The target was UDP-2,4-diacetamido-2,4,6-trideoxy-beta-L-altropyranose hydrolase from Clostridia, or possibly one domain of it: MNTEKSILIRTDGNKDIAAGHLMRCLSIAQALHEKKVPVFFATADETSAGLLRTFFGPGEDYPIFILHSDYRKPDSETDSLISLFSQFHIGCLLVDSYFVTPSYLETLSEVTKTAYIDDLYSFDYPVDLLINYDAVIPENFYQQARCRLLGLSYTPLRKQFSRLQPTVRPEAKEILISTGGTDPCHAAESLLSQLIDSEESRDWCFHVLAGPMHSDRKSLEQMALSHPGLRLYEHVAQMAELMQRCDLAVSAAGTTLFELCAAGTPAVSFTMADNQFTTAVQMEAGAGIPCAGDVRTTKDFTSGLCRILYGLASDYEKRKALSSSMHRLIDGNGAGRIADELIRLLYSD

The starting design was an 84-residue minibinder: MSREEEIEELKKEIERLSEKMEVLMKKMFELQERIRDRPESGNTEEDKKKDEEDLEEFKRLFEEYVPLEFENKRLKHKLEVLSL

In silico complex, binder last:
Amino acid sequence: MNTEKSILIRTDGNKDIAAGHLMRCLSIAQALHEKKVPVFFATADETSAGLLRTFFGPGEDYPIFILHSDYRKPDSETDSLISLFSQFHIGCLLVDSYFVTPSYLETLSEVTKTAYIDDLYSFDYPVDLLINYDAVIPENFYQQARCRLLGLSYTPLRKQFSRLQPTVRPEAKEILISTGGTDPCHAAESLLSQLIDSEESRDWCFHVLAGPMHSDRKSLEQMALSHPGLRLYEHVAQMAELMQRCDLAVSAAGTTLFELCAAGTPAVSFTMADNQFTTAVQMEAGAGIPCAGDVRTTKDFTSGLCRILYGLASDYEKRKALSSSMHRLIDGNGAGRIADELIRLLYSD
Amino acid sequence: MSREEEIEELKKEIERLSEKMEVLMKKMFELQERIRDRPESGNTEEDKKKDEEDLEEFKRLFEEYVPLEFENKRLKHKLEVLSL
């Protein structure tokens, strides 16, 4: 009989804290599952558990323990959480919560190997493994952690982005447009109106991401009726496949830009919120992704963005170099790298 | 200091940092636009030197910006926790 050690992932999601914690933890769980390590989840309540289950792919069924705790006060849950460790052979705990305290992490680290995902810099985390995939991390901030996984190479992306082989085509014709969930400045409408009317680009095919909250949905639907090369997407199950089909992408400087790196799709970024600025700067510095500026404030934004697109479209060697640099920066294997270190931690002394 | 006074002081400092960050960010975008939009007829040795100066100034501003962003993020979270 093999007494297998397991990894427990403690995370939450709801309308107040969104789904980001659940999604990055699920990406790591998928990598652990691929490596044949048993994975359990623990959530504070049924709301988080229910939301997490909606993200499970076909054939995925991770057991979820519901602690019946207040996720904003995690110290109250430590006895309940610890009770799972011996019962289910938990040798490593991954915690992803903004509400942890030093006492919470110290208590858990004394009982089992404990890893933490940080992007807040709230304190020096007393854990066995600290994970932070920010592009810029203050030097010497993390001193208590025994081991640290730092930087963009640890960006956890969905399984569909792992082990991709980027492809760059000599002619640029397929363009992905991603302007965020709401696009309150109408970046998609402005850009497409100019591109459709221009001789250089009117024969391009446009793949436009516009979810249910997108400000331009109705106008984009009307554009698609009059331009057969414009295709509107509300939901995309195979995003990596779509990105690799595209020759160029326009993307707000958010999570989609990391996915474009893993796919190796040459991209132009822009910002539409202040919290995107550091990402845009660091992705240009690290991968060469040009930034067209900020849609809210940059003078002649749409025309400037179009000029950058035409420059990339006409230059196959530049698109090849950009694709290669993007994929080197974020290759889609970050979740696998985290999983490898969690497994090492699980079996360490 | 009362909890309410501590919250108000945090709000003031967050606003101060945010305003300083906004000024730096605007300057950095202006430098990018200047380099991008420099006229084709200006491809002289002097124009190349100006581009180098603008890029170096961008780097300097970004080095000033990053610590402010780190501190602003930390204080925003402290405020959220204190407000629970």

The site on the target included a helical stretch bearing Asp274, Phe277, Thr278, Val281 and Glu284, together with loops bearing Tyr98, Asp119, Leu120, Tyr121 and Asp134. The binder met it with two helices. In helix 1, Met25, Met28 and Phe29 gathered around target Phe277. Helix 2 lay against the same helical stretch through Phe58, Phe62, Tyr65 and Glu69, then reached the loops through Phe70, Lys73, Arg74 and His77.

All structures and effects on binding came from computational prediction, and none was measured. In each round, mutations were made in the running best, the most favorable design up to that point.

## Round 1: position 58

The binder bearing phenylalanine 58 to histidine was predicted to perform like the running best. Both rings rested against target Val281 from helix 2, which suggested that a smaller, more polar ring could supply this contact. The starting design was retained.

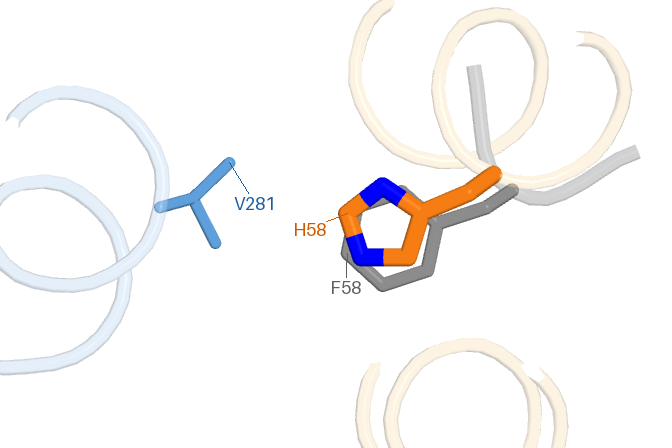
Phenylalanine 58 to histidine beside target Val281, with the old side chain in gray, the new one in orange and the target in blue. Each close-up shows one of several predicted models, with close polar atoms joined by dashes; only those that persist from model to model count as bonds in the text.

## Round 2: positions 65 and 77

Following tyrosine 65 to serine and histidine 77 to valine, predicted affinity fell far below that of the running best. Both positions lay in helix 2. Tyr65 had packed against target Phe277, which the short serine hardly reached. Val77 stayed in contact with target Tyr98 and Leu120 but could not reproduce the histidine's hydrogen bond to the Tyr98 backbone.

Binder Phe62 also lost target Phe277, and binder Lys73 lost target Leu120. New contacts with target Ser122 and Phe99 evidently did not compensate. Neither mutation could be blamed alone, and both were discarded.

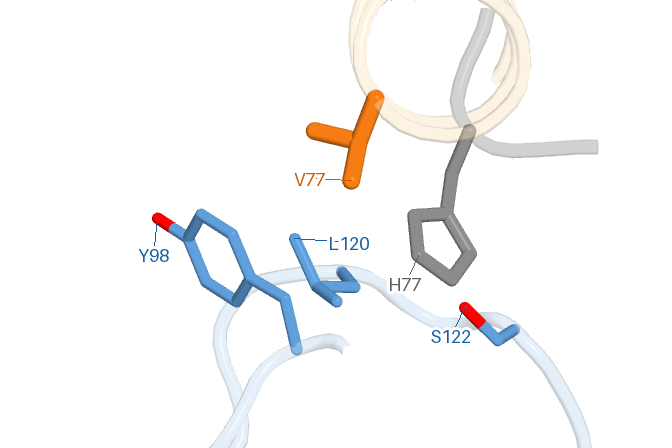
Histidine 77 to valine, with target Tyr98, Leu120 and Ser122.

## Round 3: position 28

The computed verdict on methionine 28 to isoleucine was improved binding. From helix 1, the methionine had touched only target Phe277, whereas the isoleucine reached Val281 as well. Binder Phe29 and Gln32 also settled against Val281, with Gln32 forming a hydrogen bond to its backbone, although binder Phe62 lost target Phe277 and Gln282.

The compact, branched side chain probably seated helix 1 more snugly on this hydrophobic patch. The Ile28 design became the running best.

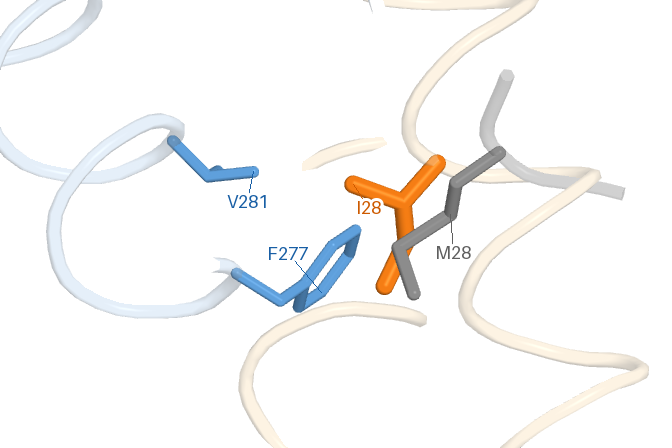
Methionine 28 to isoleucine, with target Phe277 and Val281.

## Round 4: position 25

Carrying methionine 25 to phenylalanine, the binder was severely impaired in modelled binding relative to the running best. Met25 had rested on target Phe277, and the new ring added target Thr271 and Val281. Its neighbors in helix 1 paid for this, however: Ile28 and Phe29 both lost Phe277, and Phe29 lost Val281 too.

The rigid ring appeared to displace side chains that already fitted well, a cost that fresh contacts with target Ala292 and Thr278 did not repay. The mutation was rejected.

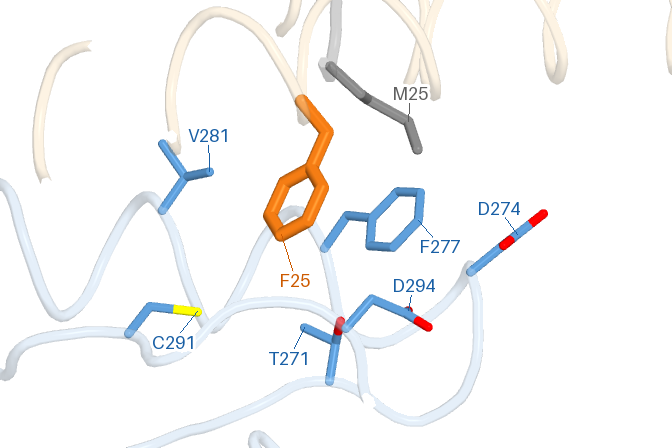
Methionine 25 to phenylalanine among target residues including Thr271, Asp274, Phe277 and Val281.

## Round 5: positions 62 and 66

Phenylalanine 62 to tyrosine with valine 66 to alanine gave a design expected to bind more poorly than the running best. Phe62, in helix 2, had packed against target Val136, Thr278 and Val281. The tyrosine kept Val136, touched Gln282 and formed a hydrogen bond to Thr278, but left Val281. Ala66 lost the valine's contact with target Val136, and binder Glu33 lost a salt bridge to target Arg307.

Reduced hydrophobic packing may have outweighed the new hydrogen bond, though the two mutations were not separated. Neither was kept.

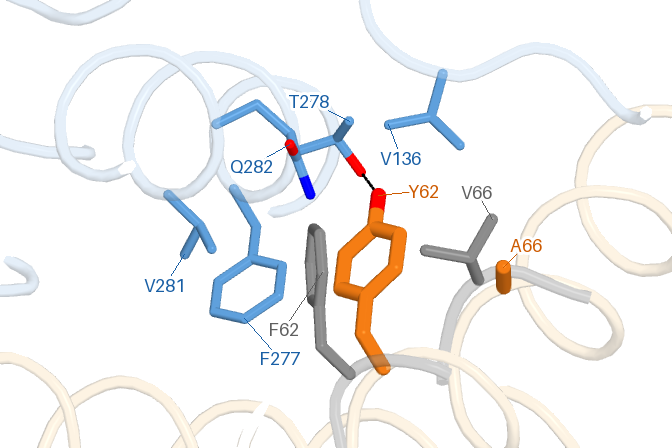
Phenylalanine 62 to tyrosine and valine 66 to alanine, with target Val136, Phe277, Thr278, Val281 and Gln282.

## Round 6: position 73

The binder bearing lysine 73 to tyrosine underperformed the running best in the prediction. The lysine had extended from helix 2 along target Leu120 to donate a hydrogen bond to the backbone of target Asp119. The tyrosine merely grazed Asp119. A flexible, positively charged side chain probably suited this spot near Asp119 and Asp134 better than a neutral ring, and Lys73 stayed.

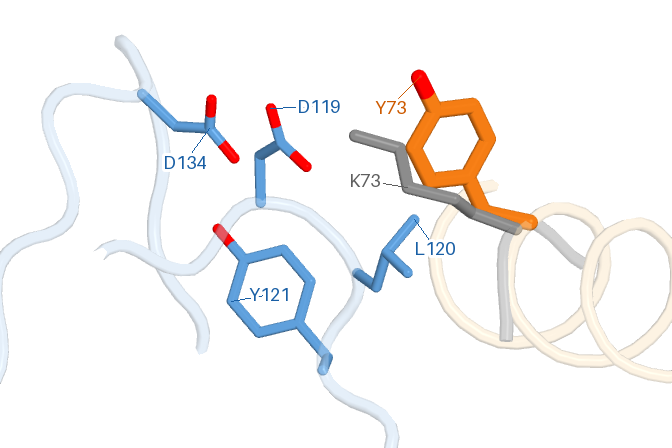
Lysine 73 to tyrosine, with target Asp119, Leu120, Tyr121 and Asp134.

## Round 7: position 37

After aspartate 37 to tyrosine, computed affinity remained near that of the running best. This helix 1 position exchanged a salt bridge with target Arg307 for packing against the same residue, while binder Phe62 regained target Gln282. The interactions may have been of similar worth, or both may have mattered little. The running best stood.

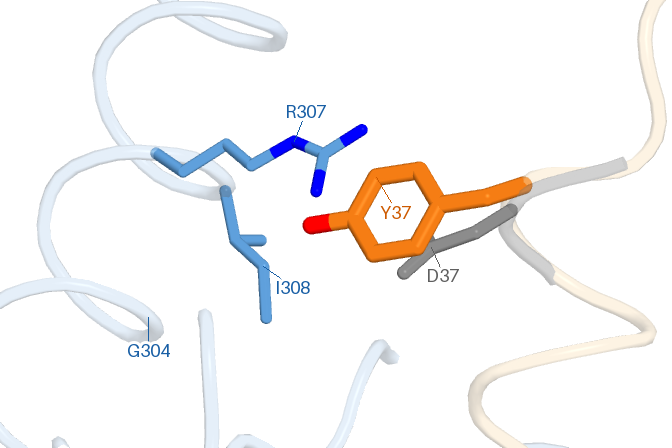
Aspartate 37 to tyrosine, with target Gly304, Arg307 and Ile308.

## Round 8: positions 58 and 74

For phenylalanine 58 to lysine with arginine 74 to glutamine, the predicted verdict was essentially unchanged binding. Lys58 gave up the ring's packing against target Val281 and Ala285 for a salt bridge with target Glu284. Farther along helix 2, Arg74 had only brushed the target, whereas Gln74 lay against Tyr121 and formed a hydrogen bond to its backbone.

Helix 1 meanwhile lost contacts with target Val281 and gained others with Glu284 and Ile308. Gains and losses seemed to cancel, and the pair was not adopted.

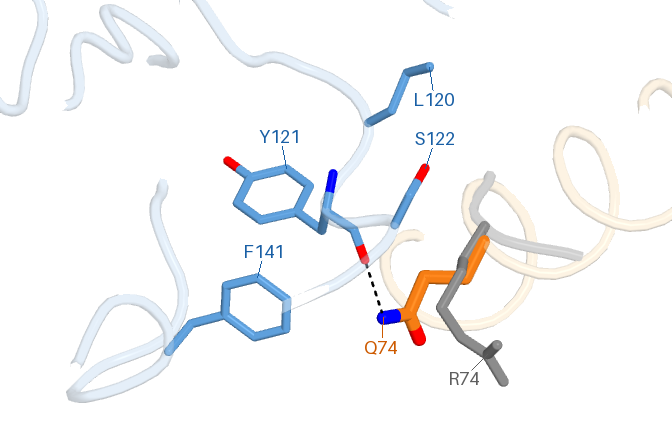
Arginine 74 to glutamine, with target Leu120, Tyr121, Ser122 and Phe141.

## Round 9: positions 33 and 39

With glutamate 33 to arginine and proline 39 to alanine, the binder was about level with the running best in modelled binding. Reversing the charge at position 33 of helix 1 removed the salt bridge to target Arg307, and loop position 39 made no lasting contact in either form. The bridge was apparently dispensable, although a new one between binder Glu40 and target Lys318 may have offset its loss. Neither mutation was carried forward.

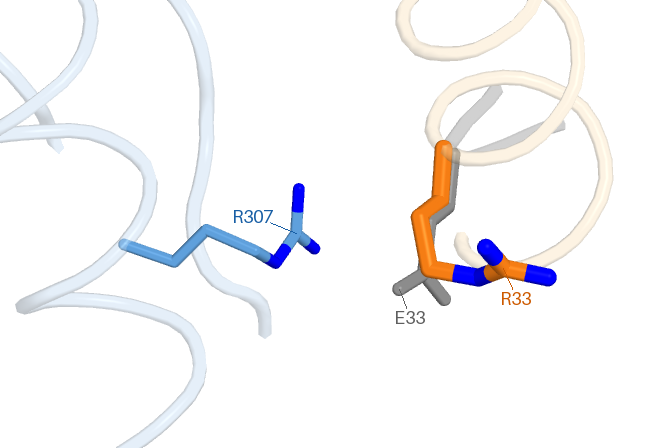
Glutamate 33 to arginine, with target Arg307.

## Round 10: position 70

Phenylalanine 70 to tyrosine yielded a binder predicted to be on par with the running best. This helix 2 ring still lay against target Tyr121 and Pro138. It gained a hydrogen bond to the backbone of target Val136 but lost contact with Ile137. A hydroxyl group must shed water to form such a bond, which may have limited the benefit. Phe70 was retained.

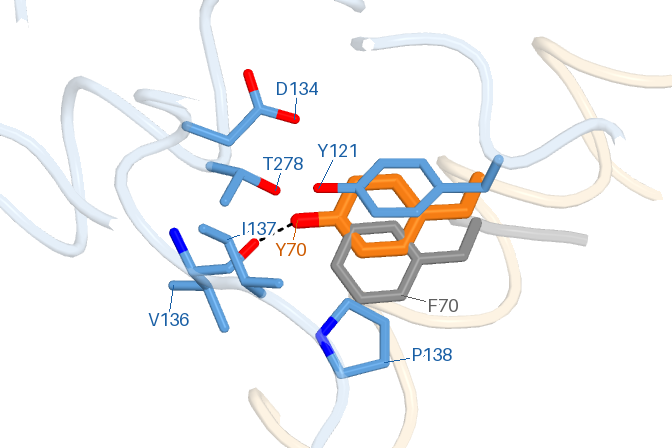
Phenylalanine 70 to tyrosine among target residues including Tyr121, Val136, Ile137 and Pro138.

## Round 11: positions 25 and 33

The binder bearing methionine 25 to arginine and glutamate 33 to arginine was predicted to outperform the running best. Arg25 preserved the contact with target Phe277 and added both packing and a salt bridge with target Asp274. Arg33 found no stable partner, and the bridges from binder positions 33 and 37 to target Arg307 disappeared.

Arg33 had brought no gain alongside Ala39 in round 9, so Arg25 was the likelier source of the improvement, though it was never tried alone. Its flexible stem could plausibly pack as methionine had while delivering a positive charge to the aspartate. Both mutations entered the running best.

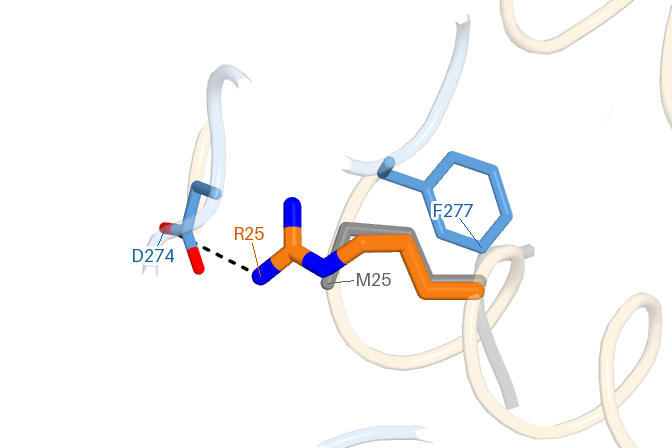
Methionine 25 to arginine, with target Asp274 and Phe277.

## Round 12: positions 25 and 32

Following arginine 25 to serine and glutamine 32 to threonine, expected affinity decreased relative to the running best. Ser25 still touched target Phe277 but no longer engaged Asp274. Thr32 lost the glutamine's packing and backbone hydrogen bond with target Val281, and scarcely reached Glu284. Both replacements seemed too short to maintain the polar contacts of helix 1, and either could have caused the decline. Arg25 and Gln32 remained.

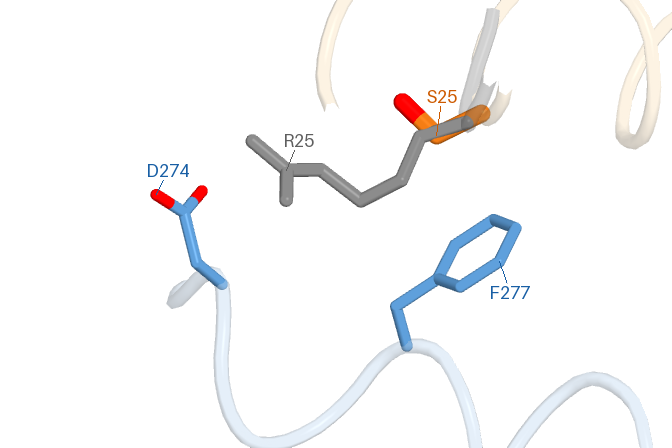
Arginine 25 to serine, with target Asp274 and Phe277.

## Round 13: positions 26 and 49

The modelled verdict on lysine 26 to isoleucine with lysine 49 to alanine was no clear change in binding. Neither position, one in each helix, engaged the target consistently before or after mutation. Binder Phe58 slipped away from target Ala285 at no evident cost. The running best was kept.

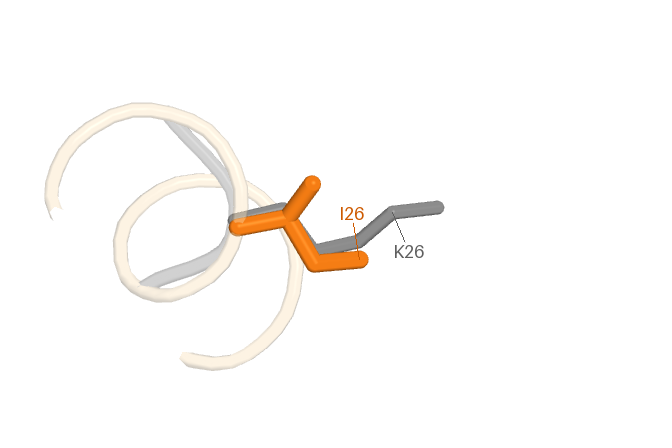
Lysine 26 to isoleucine, with no target residue near enough to be drawn.

## Round 14: positions 69 and 77

Carrying glutamate 69 to aspartate and histidine 77 to phenylalanine, the binder roughly matched the running best in predicted binding. In helix 2, the shorter Asp69 lost the hydrogen bond to target Thr278. Phe77 lost the bond to the backbone of target Tyr98, but packed against Tyr98 and Leu120 and added Phe99, which binder Leu84 released.

Neither hydrogen bond therefore seemed essential, at least with a ring at position 77. By inference, the large decline in round 2 owed more to removing one or both rings than to losing the histidine's bond. The pair was not adopted.

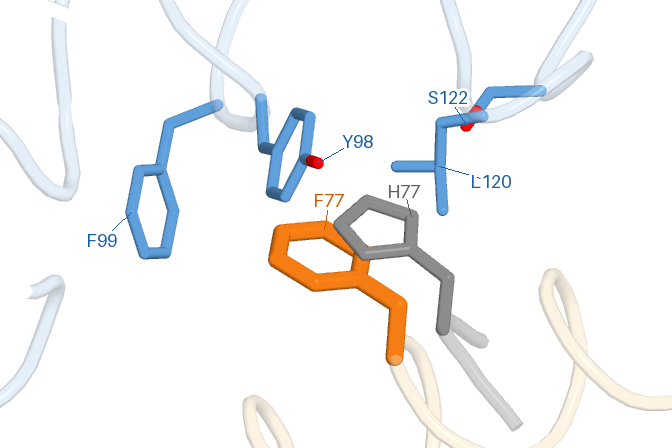
Histidine 77 to phenylalanine, with target Tyr98, Phe99, Leu120 and Ser122.

## Round 15: positions 55 and 64

Leucine 55 to alanine with glutamate 64 to isoleucine produced a design expected to bind about as well as the running best. These helix 2 positions had no persistent target contact in either version, and the rest of the interface was undisturbed. The mutations were set aside.

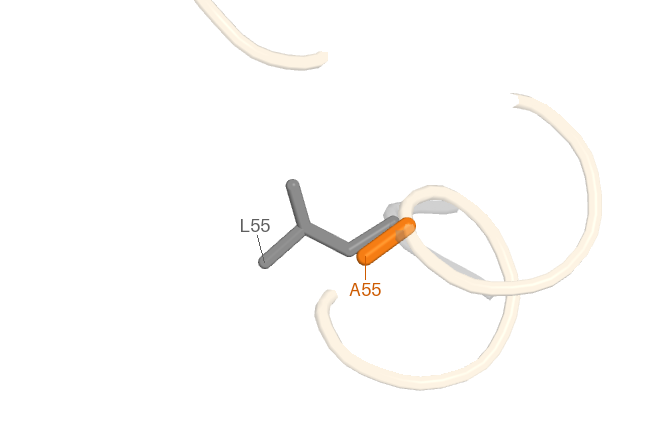
Leucine 55 to alanine, with no target residue close enough to show.

## Round 16: positions 26 and 54

The binder bearing lysine 26 to isoleucine and aspartate 54 to asparagine was computed to perform like the running best. Each helix lost a charge, but neither the old nor the new side chains held on to the target, which probably explained the lack of effect. Neither mutation was kept.

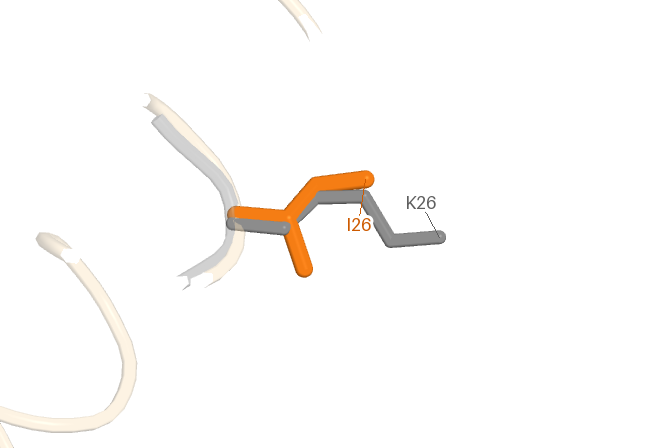
Lysine 26 to isoleucine, shown without target residues because none lay close by.

## The final design and what the target favored

The best design overall came from round 11 and carried methionine 25 to arginine, methionine 28 to isoleucine and glutamate 33 to arginine: MSREEEIEELKKEIERLSEKMEVLRKKIFELQRRIRDRPESGNTEEDKKKDEEDLEEFKRLFEEYVPLEFENKRLKHKLEVLSL

It was predicted to bind far better than the starting design, and its interface was modelled with confidence.

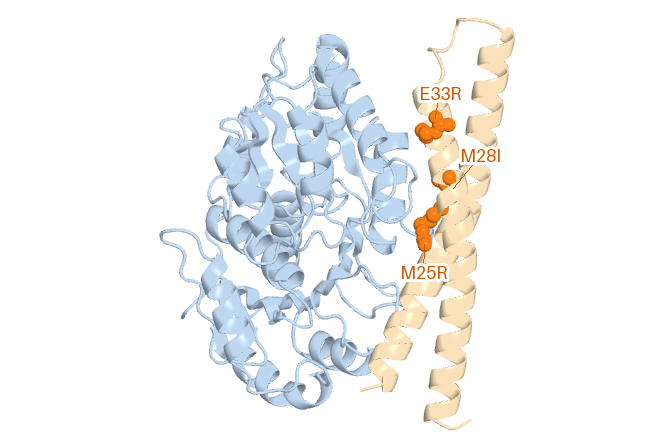
The final complex, with the target in pale blue, the binder in pale orange and the side chains that differ from the start as orange spheres.

The predictions favored close hydrophobic packing around target Phe277 and Val281, supplied by a branched Ile28 and the rings of Phe29, Phe62 and Tyr65. Long polar side chains bordered this patch: binder Arg25 paired with target Asp274, Gln32 bonded to the backbone of target Val281, and Arg36, which was never varied, paired with target Glu284. Along the target's loops, the favored design placed Val66 against Val136, aromatic rings at binder positions 70 and 77, and a flexible, positive Lys73 beside Asp119 and Asp134.

The predictions tolerated the replacements tried at binder positions 33, 37, 58, 69, 70 and 74, and rewarded none of the rounds confined to residues outside the interface. They disfavored a bulky ring at position 73 and especially at 25, along with the paired shortening of 65 and 77 or of 25 and 32, and tyrosine at 62 combined with alanine at 66. On this evidence, the change to avoid was one that bought new contacts by disturbing the packing already in place around target Phe277 and Val281.